# Side-chain variants of a nanobody against acylphosphatase

The target was an acylphosphatase from Alphaproteobacteria.

Target sequence: MADQQVRLLITGRVQGVWYRGWTVETATKLGLKGWVRNLMSGQVEAVAQGDESSIDALIKACHDGPQLASVESIDVTEDNSPLDDVDDFRQIK

Starting nanobody, numbered sequentially along the chain and not by an antibody scheme: EVQLVESGGGVVQPGRSLRLSCAASGFTISRYWMHWVRQAPGKGLEWIGNIFRSGITFTNPSLKSLVTISRDDSTNTLYLQMNSLRAEDTAIYYCARNSPGHGKASPNLYYIDSWGKGTLVTVSS

In silico complex, binder last:
Amino acid sequence: MADQQVRLLITGRVQGVWYRGWTVETATKLGLKGWVRNLMSGQVEAVAQGDESSIDALIKACHDGPQLASVESIDVTEDNSPLDDVDDFRQIK
Amino acid sequence: EVQLVESGGGVVQPGRSLRLSCAASGFTISRYWMHWVRQAPGKGLEWIGNIFRSGITFTNPSLKSLVTISRDDSTNTLYLQMNSLRAEDTAIYYCARNSPGHGKASPNLYYIDSWGKGTLVTVSS
Repeated sequence: MADQQVRLLITGRVQGVWYRGWTVETATKLGLKGWVRNLMSGQVEAVAQGDESSIDALIKACHDGPQLASVESIDVTEDNSPLDDVDDFRQIK
Repeated sequence: EVQLVESGGGVVQPGRSLRLSCAASGFTISRYWMHWVRQAPGKGLEWIGNIFRSGITFTNPSLKSLVTISRDDSTNTLYLQMNSLRAEDTAIYYCARNSPGHGKASPNLYYIDSWGKGTLVTVSS
């Protein structure tokens, strides 16, 4: 398959536990592009673009997260919006 | 017509292993996230794990060392290998297909669009 792009909505104790930094590190190792941010709801939101196996590996890893995180659920949605100005994986505000 | 047919259930002794099969028809199994789910008597549904389209698997952490999910694309069949079975593993085991475009890659089962009829596993001494 060609590159995919997904949006992850991560619910649980995922803010204030280094989740975003951990996600950047993990997605970068997998060669993924995109971003991660905290939402006012308490959730973490990420967009990841890359090959299907690397995206699946990110989703699987995000259920663990860093040591202090406690993930309740991850909603995954196909995202077809262009991500033209991003060449790495980073935190955004 | 989309169909999922589970097989391989039955009565097994504690400590034994069992492999369940899920024969899929009406669609190509490798193009969907596929799940195994079970329901013990008097309990709610418990997610066992999934296999992504890529073939990567994710299993419920509470079952991690006891179960293995695999898929044979040439026979369009999903498998669940269960080891070291215990009485609490007694349940109806279901194969399930995830709706395309959406999913919960976690123990919650919001976007299942097809279910098998289940196969009963009884672990009894």

Every statement about binding rests on a predicted score for the interface, and the structures were likewise computed, not measured.

(1) The first variant changed glycine 101 to leucine in the binder's CDR3 and ranked lower than the starting design. Gly101 had formed a backbone-to-backbone hydrogen bond with Glu78, in a strand of the target, whereas the leucine variant could not be placed on the target with confidence. Glycine takes up little room and adopts backbone angles that other residues resist, and either property may have mattered here. The starting sequence remained the working design.

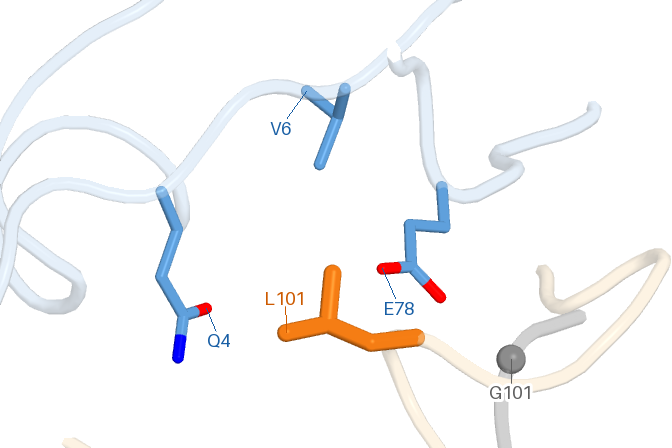
Glycine 101 to leucine beside target Gln4, Val6 and Glu78, with the old residue in gray, the new one in orange and the target's residues in blue. Here and below, any dashes link polar atoms that lie close in one sampled model; some don't hold up in repeat predictions, and the text doesn't count them.

(2) Swapping phenylalanine 58 to isoleucine in CDR2 and alanine 105 to valine in CDR3 gave a variant that scored above the working design. Phe58 had rested against target His63, while Ile58 lay against Ile59, Lys60 and His63 of the same helix. Val105 kept the backbone pairing with target Ile74 and exchanged a backbone hydrogen bond to His63 for packing against it. Binder Ile56 also gained contact with target Lys60, and binder Pro61 with His63. The branched aliphatic side chains may have fitted the helix more closely, although neither swap was tested alone. Both were carried forward.

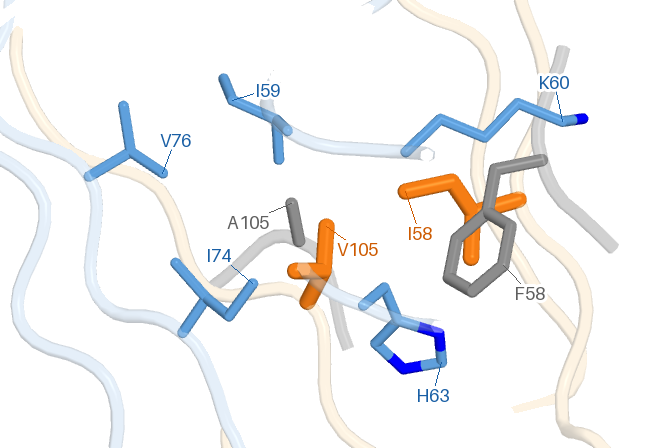
Phenylalanine 58 to isoleucine and alanine 105 to valine, with target Ile59, Lys60, His63, Ile74 and Val76.

(3) With threonine 57 changed to tryptophan in CDR2, the nanobody was more likely to bind, by the model. Both residues formed a hydrogen bond to target Lys60 through their backbone, and the indole ring added no evident contact. The contacts therefore did not explain the gain. Trp57 entered the working design.

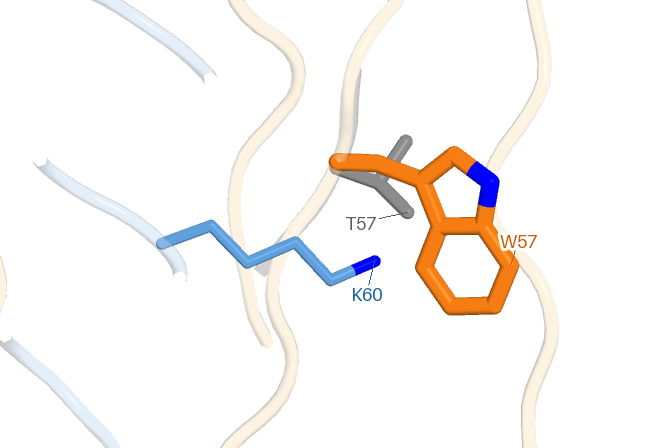
Threonine 57 to tryptophan, next to target Lys60.

(4) Two CDR2 swaps, arginine 53 to aspartate and isoleucine 58 to proline, together ranked far lower. Arg53 had packed against target Glu52 and formed a salt bridge with it, and Ile58 had covered target Ile59, Lys60 and His63. No reliable complex was obtained for the variant. Aspartate would bring a negative charge toward an acidic surface, and proline could distort the backbone beside the target helix. Either might account for the loss, and neither was kept.

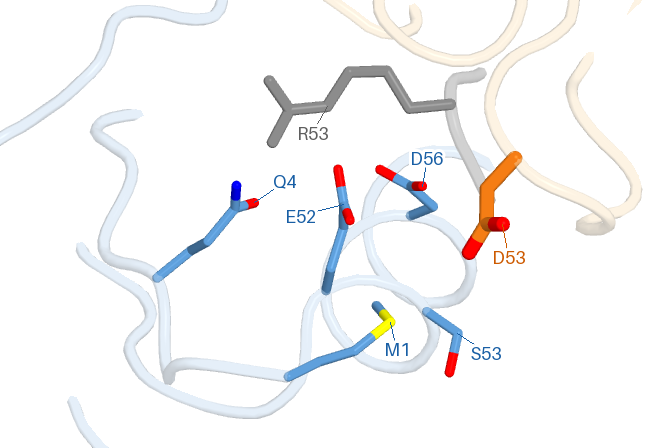
Arginine 53 to aspartate, overlaid on the earlier design's pose, near target Gln4, Glu52, Ser53 and Asp56.

(5) A single swap in CDR2, phenylalanine 52 to histidine, was far inferior by the score. The phenyl ring had lain against Asp56 and Ile59 of the target helix, and with histidine the model found no convincing binding arrangement. Because histidine is also a flat ring, but smaller and more polar, the result suggested that this position needed hydrophobic surface. Phe52 was retained.

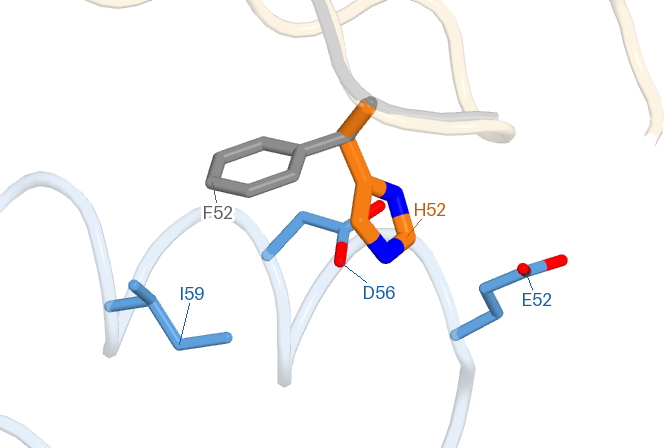
Phenylalanine 52 to histidine, superimposed on the earlier design's pose, with target Glu52, Asp56 and Ile59.

(6) The next variant changed serine 106 to glycine and proline 107 to glycine in CDR3, and it ranked higher. Ser106 had packed against target Ser73, and Pro107 had only grazed target Glu72. Both glycines made light contact with these two residues, and Gly106 also brushed target His63. Since no substantial contact was added, the benefit may have come from a more flexible loop that settled more easily along the target strand. The pair was adopted into the working design.

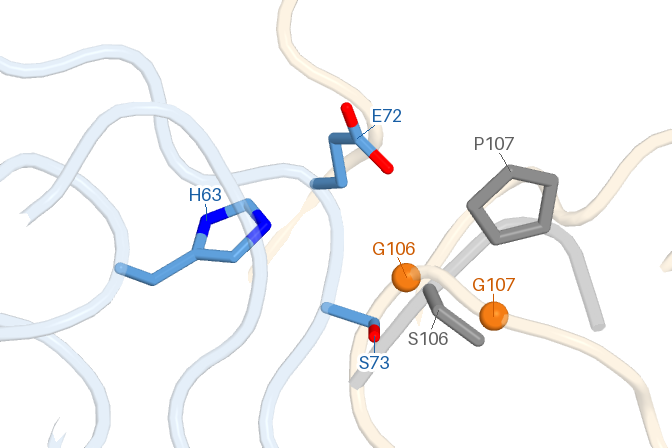
Serine 106 to glycine and proline 107 to glycine, beside target His63, Glu72 and Ser73.

(7) Changing isoleucine 56 to tyrosine in CDR2 produced a variant that scored below the working design. Ile56 had packed against target Asp56, Ala57 and Lys60, and tyrosine kept the first two contacts but lost Lys60. A compact, branched side chain appeared to suit this face of the helix better than a long, flat ring, and Ile56 stayed.

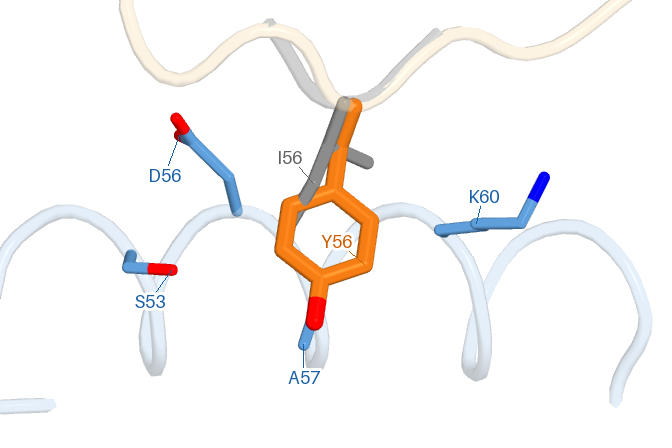
Isoleucine 56 to tyrosine, with target Ser53, Asp56, Ala57 and Lys60.

(8) Glycine 103 to tyrosine, combined with the return of glycine 106 to serine, made binding less likely by the model. Within CDR3, Tyr103 preserved the backbone pairing with target Val76, packed against that residue and formed a hydrogen bond to target Glu78. Binder Arg53 gained a salt bridge to Glu78 as well, while Ser106 made the same glancing contacts as the glycine. These contacts did not explain the decline, which may instead have reflected the loss of flexibility at one or both positions. The variant was set aside.

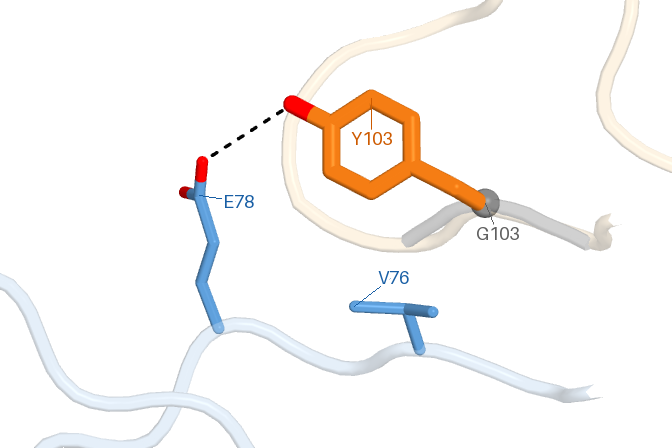
Glycine 103 to tyrosine, beside target Val76 and Glu78.

(9) A variant carrying threonine 59 to serine in CDR2 and histidine 102 to valine in CDR3 ranked about level with the working design. Binder residue 59 only skimmed target His63 in either form. His102 had packed against target Thr77, whereas valine lay loosely beside Val76 and Thr77. Neither original side chain seemed to contribute much, and the working design was left unchanged.

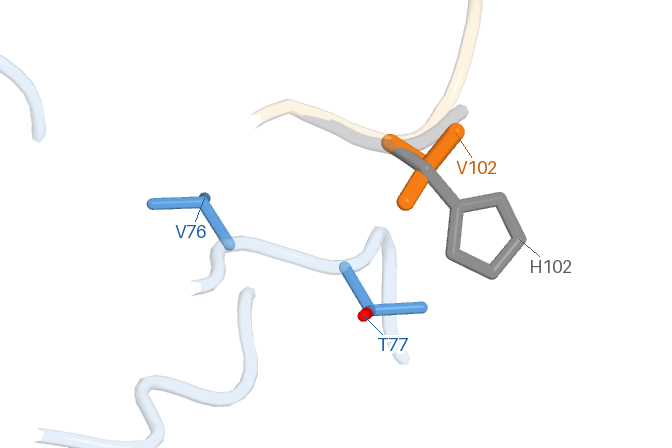
Histidine 102 to valine, with target Val76 and Thr77.

(10) When tryptophan 33 was changed to methionine in CDR1 and histidine 102 to tyrosine in CDR3, the variant scored far below the working design. Trp33 had rested on target Val76 and His102 on the adjacent Thr77, but the variant's position on the target was uncertain. A thin, flexible methionine may have been a poor substitute for the broad indole ring, although this variant did not separate the two swaps. Both were dropped.

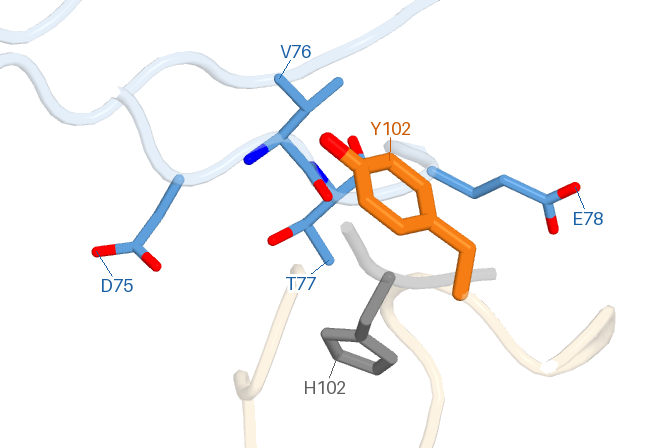
Histidine 102 to tyrosine, laid onto the earlier design's pose, along target Asp75, Val76, Thr77 and Glu78.

(11) Arginine 53 to tyrosine in CDR2, paired with histidine 102 to serine in CDR3, was inferior by the score. Tyr53 still packed against target Glu52 but could not form the salt bridge, and Ser102 made only slight contact with target Val76 and Thr77. Elsewhere, binder Ser54 gained a backbone hydrogen bond to target Asp56, and binder Ile58 lost contact with target Ile59. As position 102 had tolerated looser packing in variant 9, the missing charge pair was the more plausible cause. Neither swap was retained.

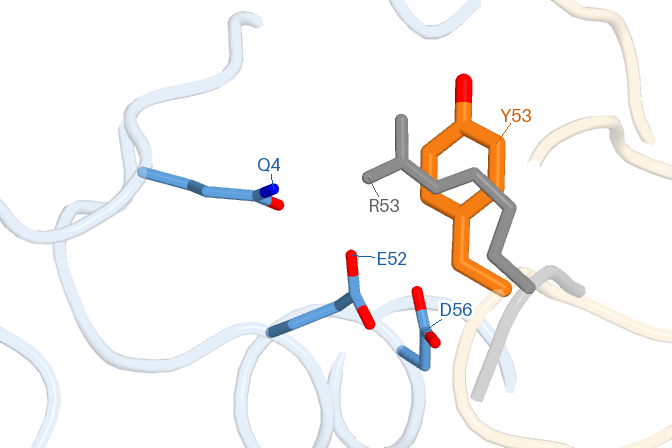
Arginine 53 to tyrosine, near target Gln4, Glu52 and Asp56.

(12) The model rated binding far less likely after serine 54 was changed to glutamate in CDR2 and glycine 106 to alanine in CDR3. Ser54 had sat against target Ser53 and formed a hydrogen bond to target Asp56, while Gly106 had lain at the margin of the interface. The variant yielded no trustworthy structure of the complex. A longer, negatively charged side chain could have been repelled by Asp56, though a cost from stiffening CDR3 could not be excluded. The working design stood.

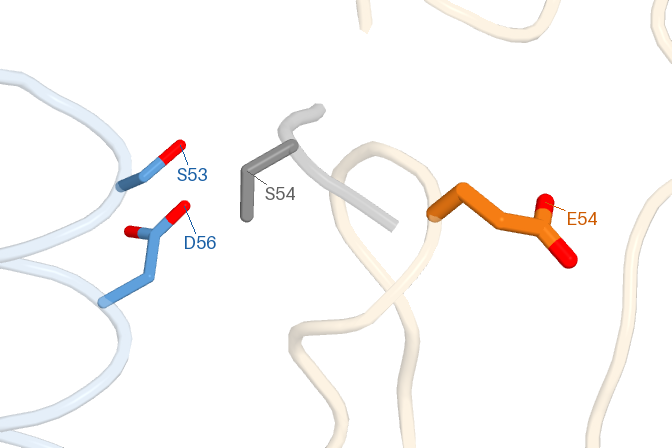
Serine 54 to glutamate, placed on the earlier design's pose, with target Ser53 and Asp56.

(13) Serine 54 to tyrosine in CDR2 and valine 105 to methionine in CDR3 jointly ranked far lower. Tyr54 packed against target Glu52 and Ser53 and formed a hydrogen bond to Glu52 in place of Asp56. Met105 kept the contacts with target His63 and Ile74 and also reached Ile59. Binder Arg31 gained a salt bridge to target Glu52, and binder Arg53 gained one to target Asp56 and a hydrogen bond to Gln4. However, binder Trp57, Ile58 and Pro61 lost their respective contacts with target Lys60, Ile59 and His63. The added bulk may have displaced CDR2 from its seat on the helix, and the variant was discarded.

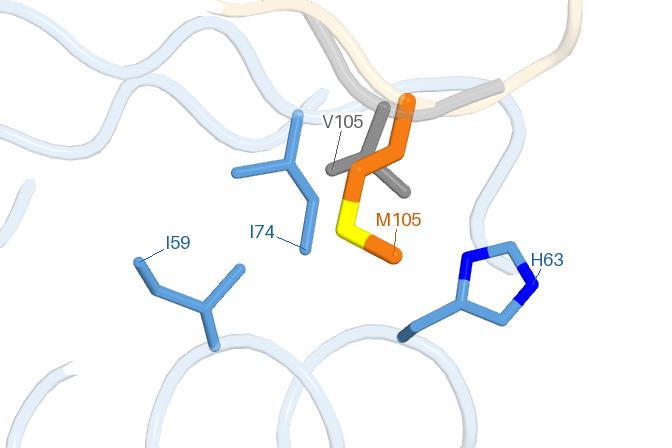
Valine 105 to methionine, among target Ile59, His63 and Ile74.

(14) Changing lysine 104 to serine in CDR3 left the score essentially unchanged. Lys104 had packed against target Ser73 and Asp75 and formed a salt bridge with the latter. Serine remained against Asp75 and made hydrogen bonds to it and to the backbone of target Ile74. Binder Val105 gained packing against target Ile59 and Ile74, and binder Gly107 paired its backbone with that of target Glu72. The salt bridge thus appeared replaceable, but Lys104 remained in the working design.

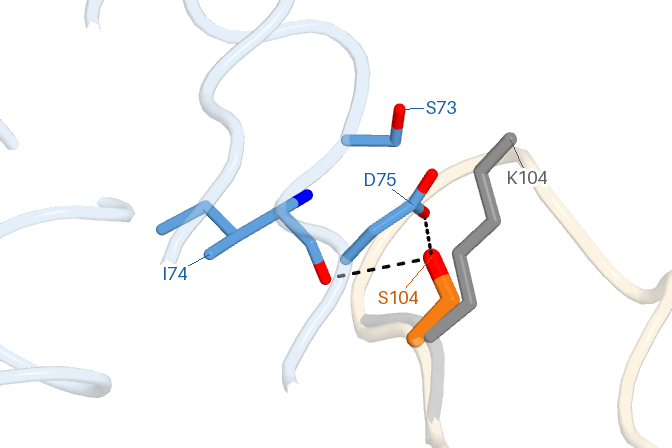
Lysine 104 to serine, beside target Ser73, Ile74 and Asp75.

(15) Reverting tryptophan 57 to threonine and isoleucine 58 to phenylalanine in CDR2 gave a variant that scored below the working design. Thr57 kept the backbone hydrogen bond to target Lys60, and Phe58 lay against target Lys60 and His63 but not Ile59. Binder Ile56 exchanged its contact with target Lys60 for one with Ser53. The decline agreed with the benefit of tryptophan in variant 3, leaving the share due to position 58 uncertain. Trp57 and Ile58 were kept.

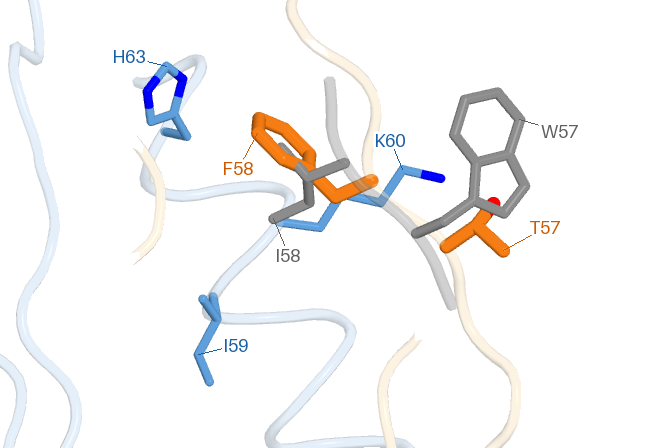
Tryptophan 57 to threonine and isoleucine 58 to phenylalanine, with target Ile59, Lys60 and His63.

(16) With histidine 102 changed to tyrosine and lysine 104 to alanine in CDR3, the nanobody was about as likely to bind, by the model. Tyr102 packed against target Thr77 as histidine had. Ala104 stayed against target Asp75 without the salt bridge or the Ser73 contact, while binder Val105 gained packing against target Ile59 and Ile74, and binder Ile56 against target Ser53. The charge at position 104 again seemed dispensable, and the tolerance of Tyr102 pointed to the loss of Trp33 as the likelier problem in variant 10. Neither swap was carried forward.

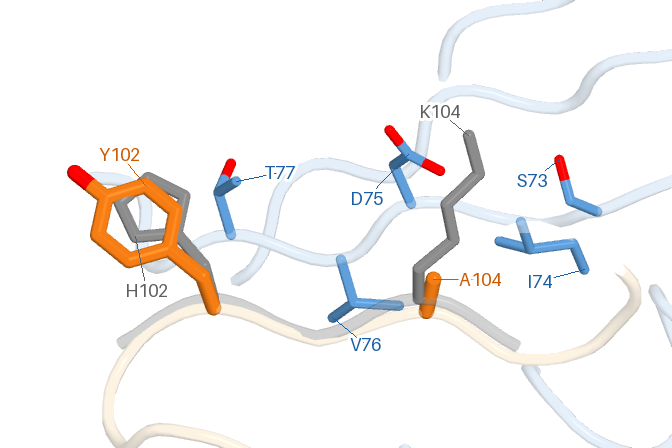
Histidine 102 to tyrosine and lysine 104 to alanine, along target Ser73 through Thr77.

(17) A swap of isoleucine 58 to threonine in CDR2 ranked on a par with the working design. Threonine kept the contact with target Lys60 but gave up Ile59 and His63, so that packing was apparently not essential. Both residues branch at the beta carbon, and a compact shape may have counted for more than hydrophobic area. Ile58 was left in place.

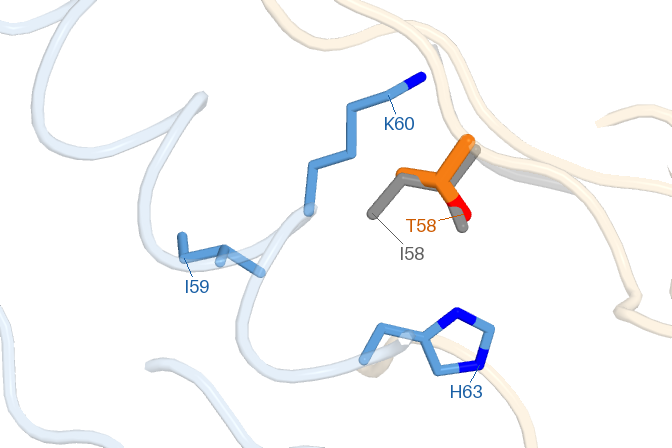
Isoleucine 58 to threonine, next to target Ile59, Lys60 and His63.

The best design overall was variant 6, which ranked far higher than the starting nanobody. It carried threonine 57 to tryptophan, phenylalanine 58 to isoleucine, alanine 105 to valine, serine 106 to glycine and proline 107 to glycine, and its interface was predicted with confidence.

Final sequence: EVQLVESGGGVVQPGRSLRLSCAASGFTISRYWMHWVRQAPGKGLEWIGNIFRSGIWITNPSLKSLVTISRDDSTNTLYLQMNSLRAEDTAIYYCARNSPGHGKVGGNLYYIDSWGKGTLVTVSS

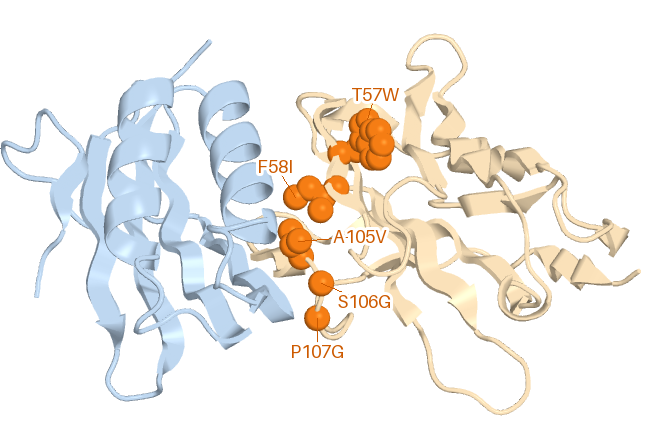
The whole final complex, with the target in pale blue, the binder in pale orange and the side chains that differ from the start as orange spheres.

The predictions favored a binder that held the target helix with CDR2 and paired with the neighboring strand through CDR3. On the helix side, they favored a hydrophobic ring at binder position 52, arginine at 53 opposite target Glu52, a small hydrogen-bonding residue at 54 beside target Asp56, and a branched aliphatic residue at 56. Tryptophan was preferred at binder position 57 for reasons the contacts did not reveal, and either isoleucine or threonine served at 58. Framework residues Trp47 and Pro61 of the binder added packing against target His63.

Along the strand, the modelled interface relied on backbone hydrogen bonds from binder Gly101, Gly103 and Val105 to target Glu78, Val76 and Ile74, with binder Trp33 resting on Val76. A pair of glycines was favored at binder positions 106 and 107, whereas 102 and 104 accepted quite different side chains. Single swaps in the binder argued against histidine at 52, tyrosine at 56 and leucine at 101. Paired swaps argued, less directly, against acidic residues at 53 or 54, proline at 58, added bulk at 54, 103 or 105, and the removal of Trp33 or Arg53. New contacts did not by themselves raise predicted binding, which appeared to depend more on keeping CDR2 seated on the helix and CDR3 free to follow the strand.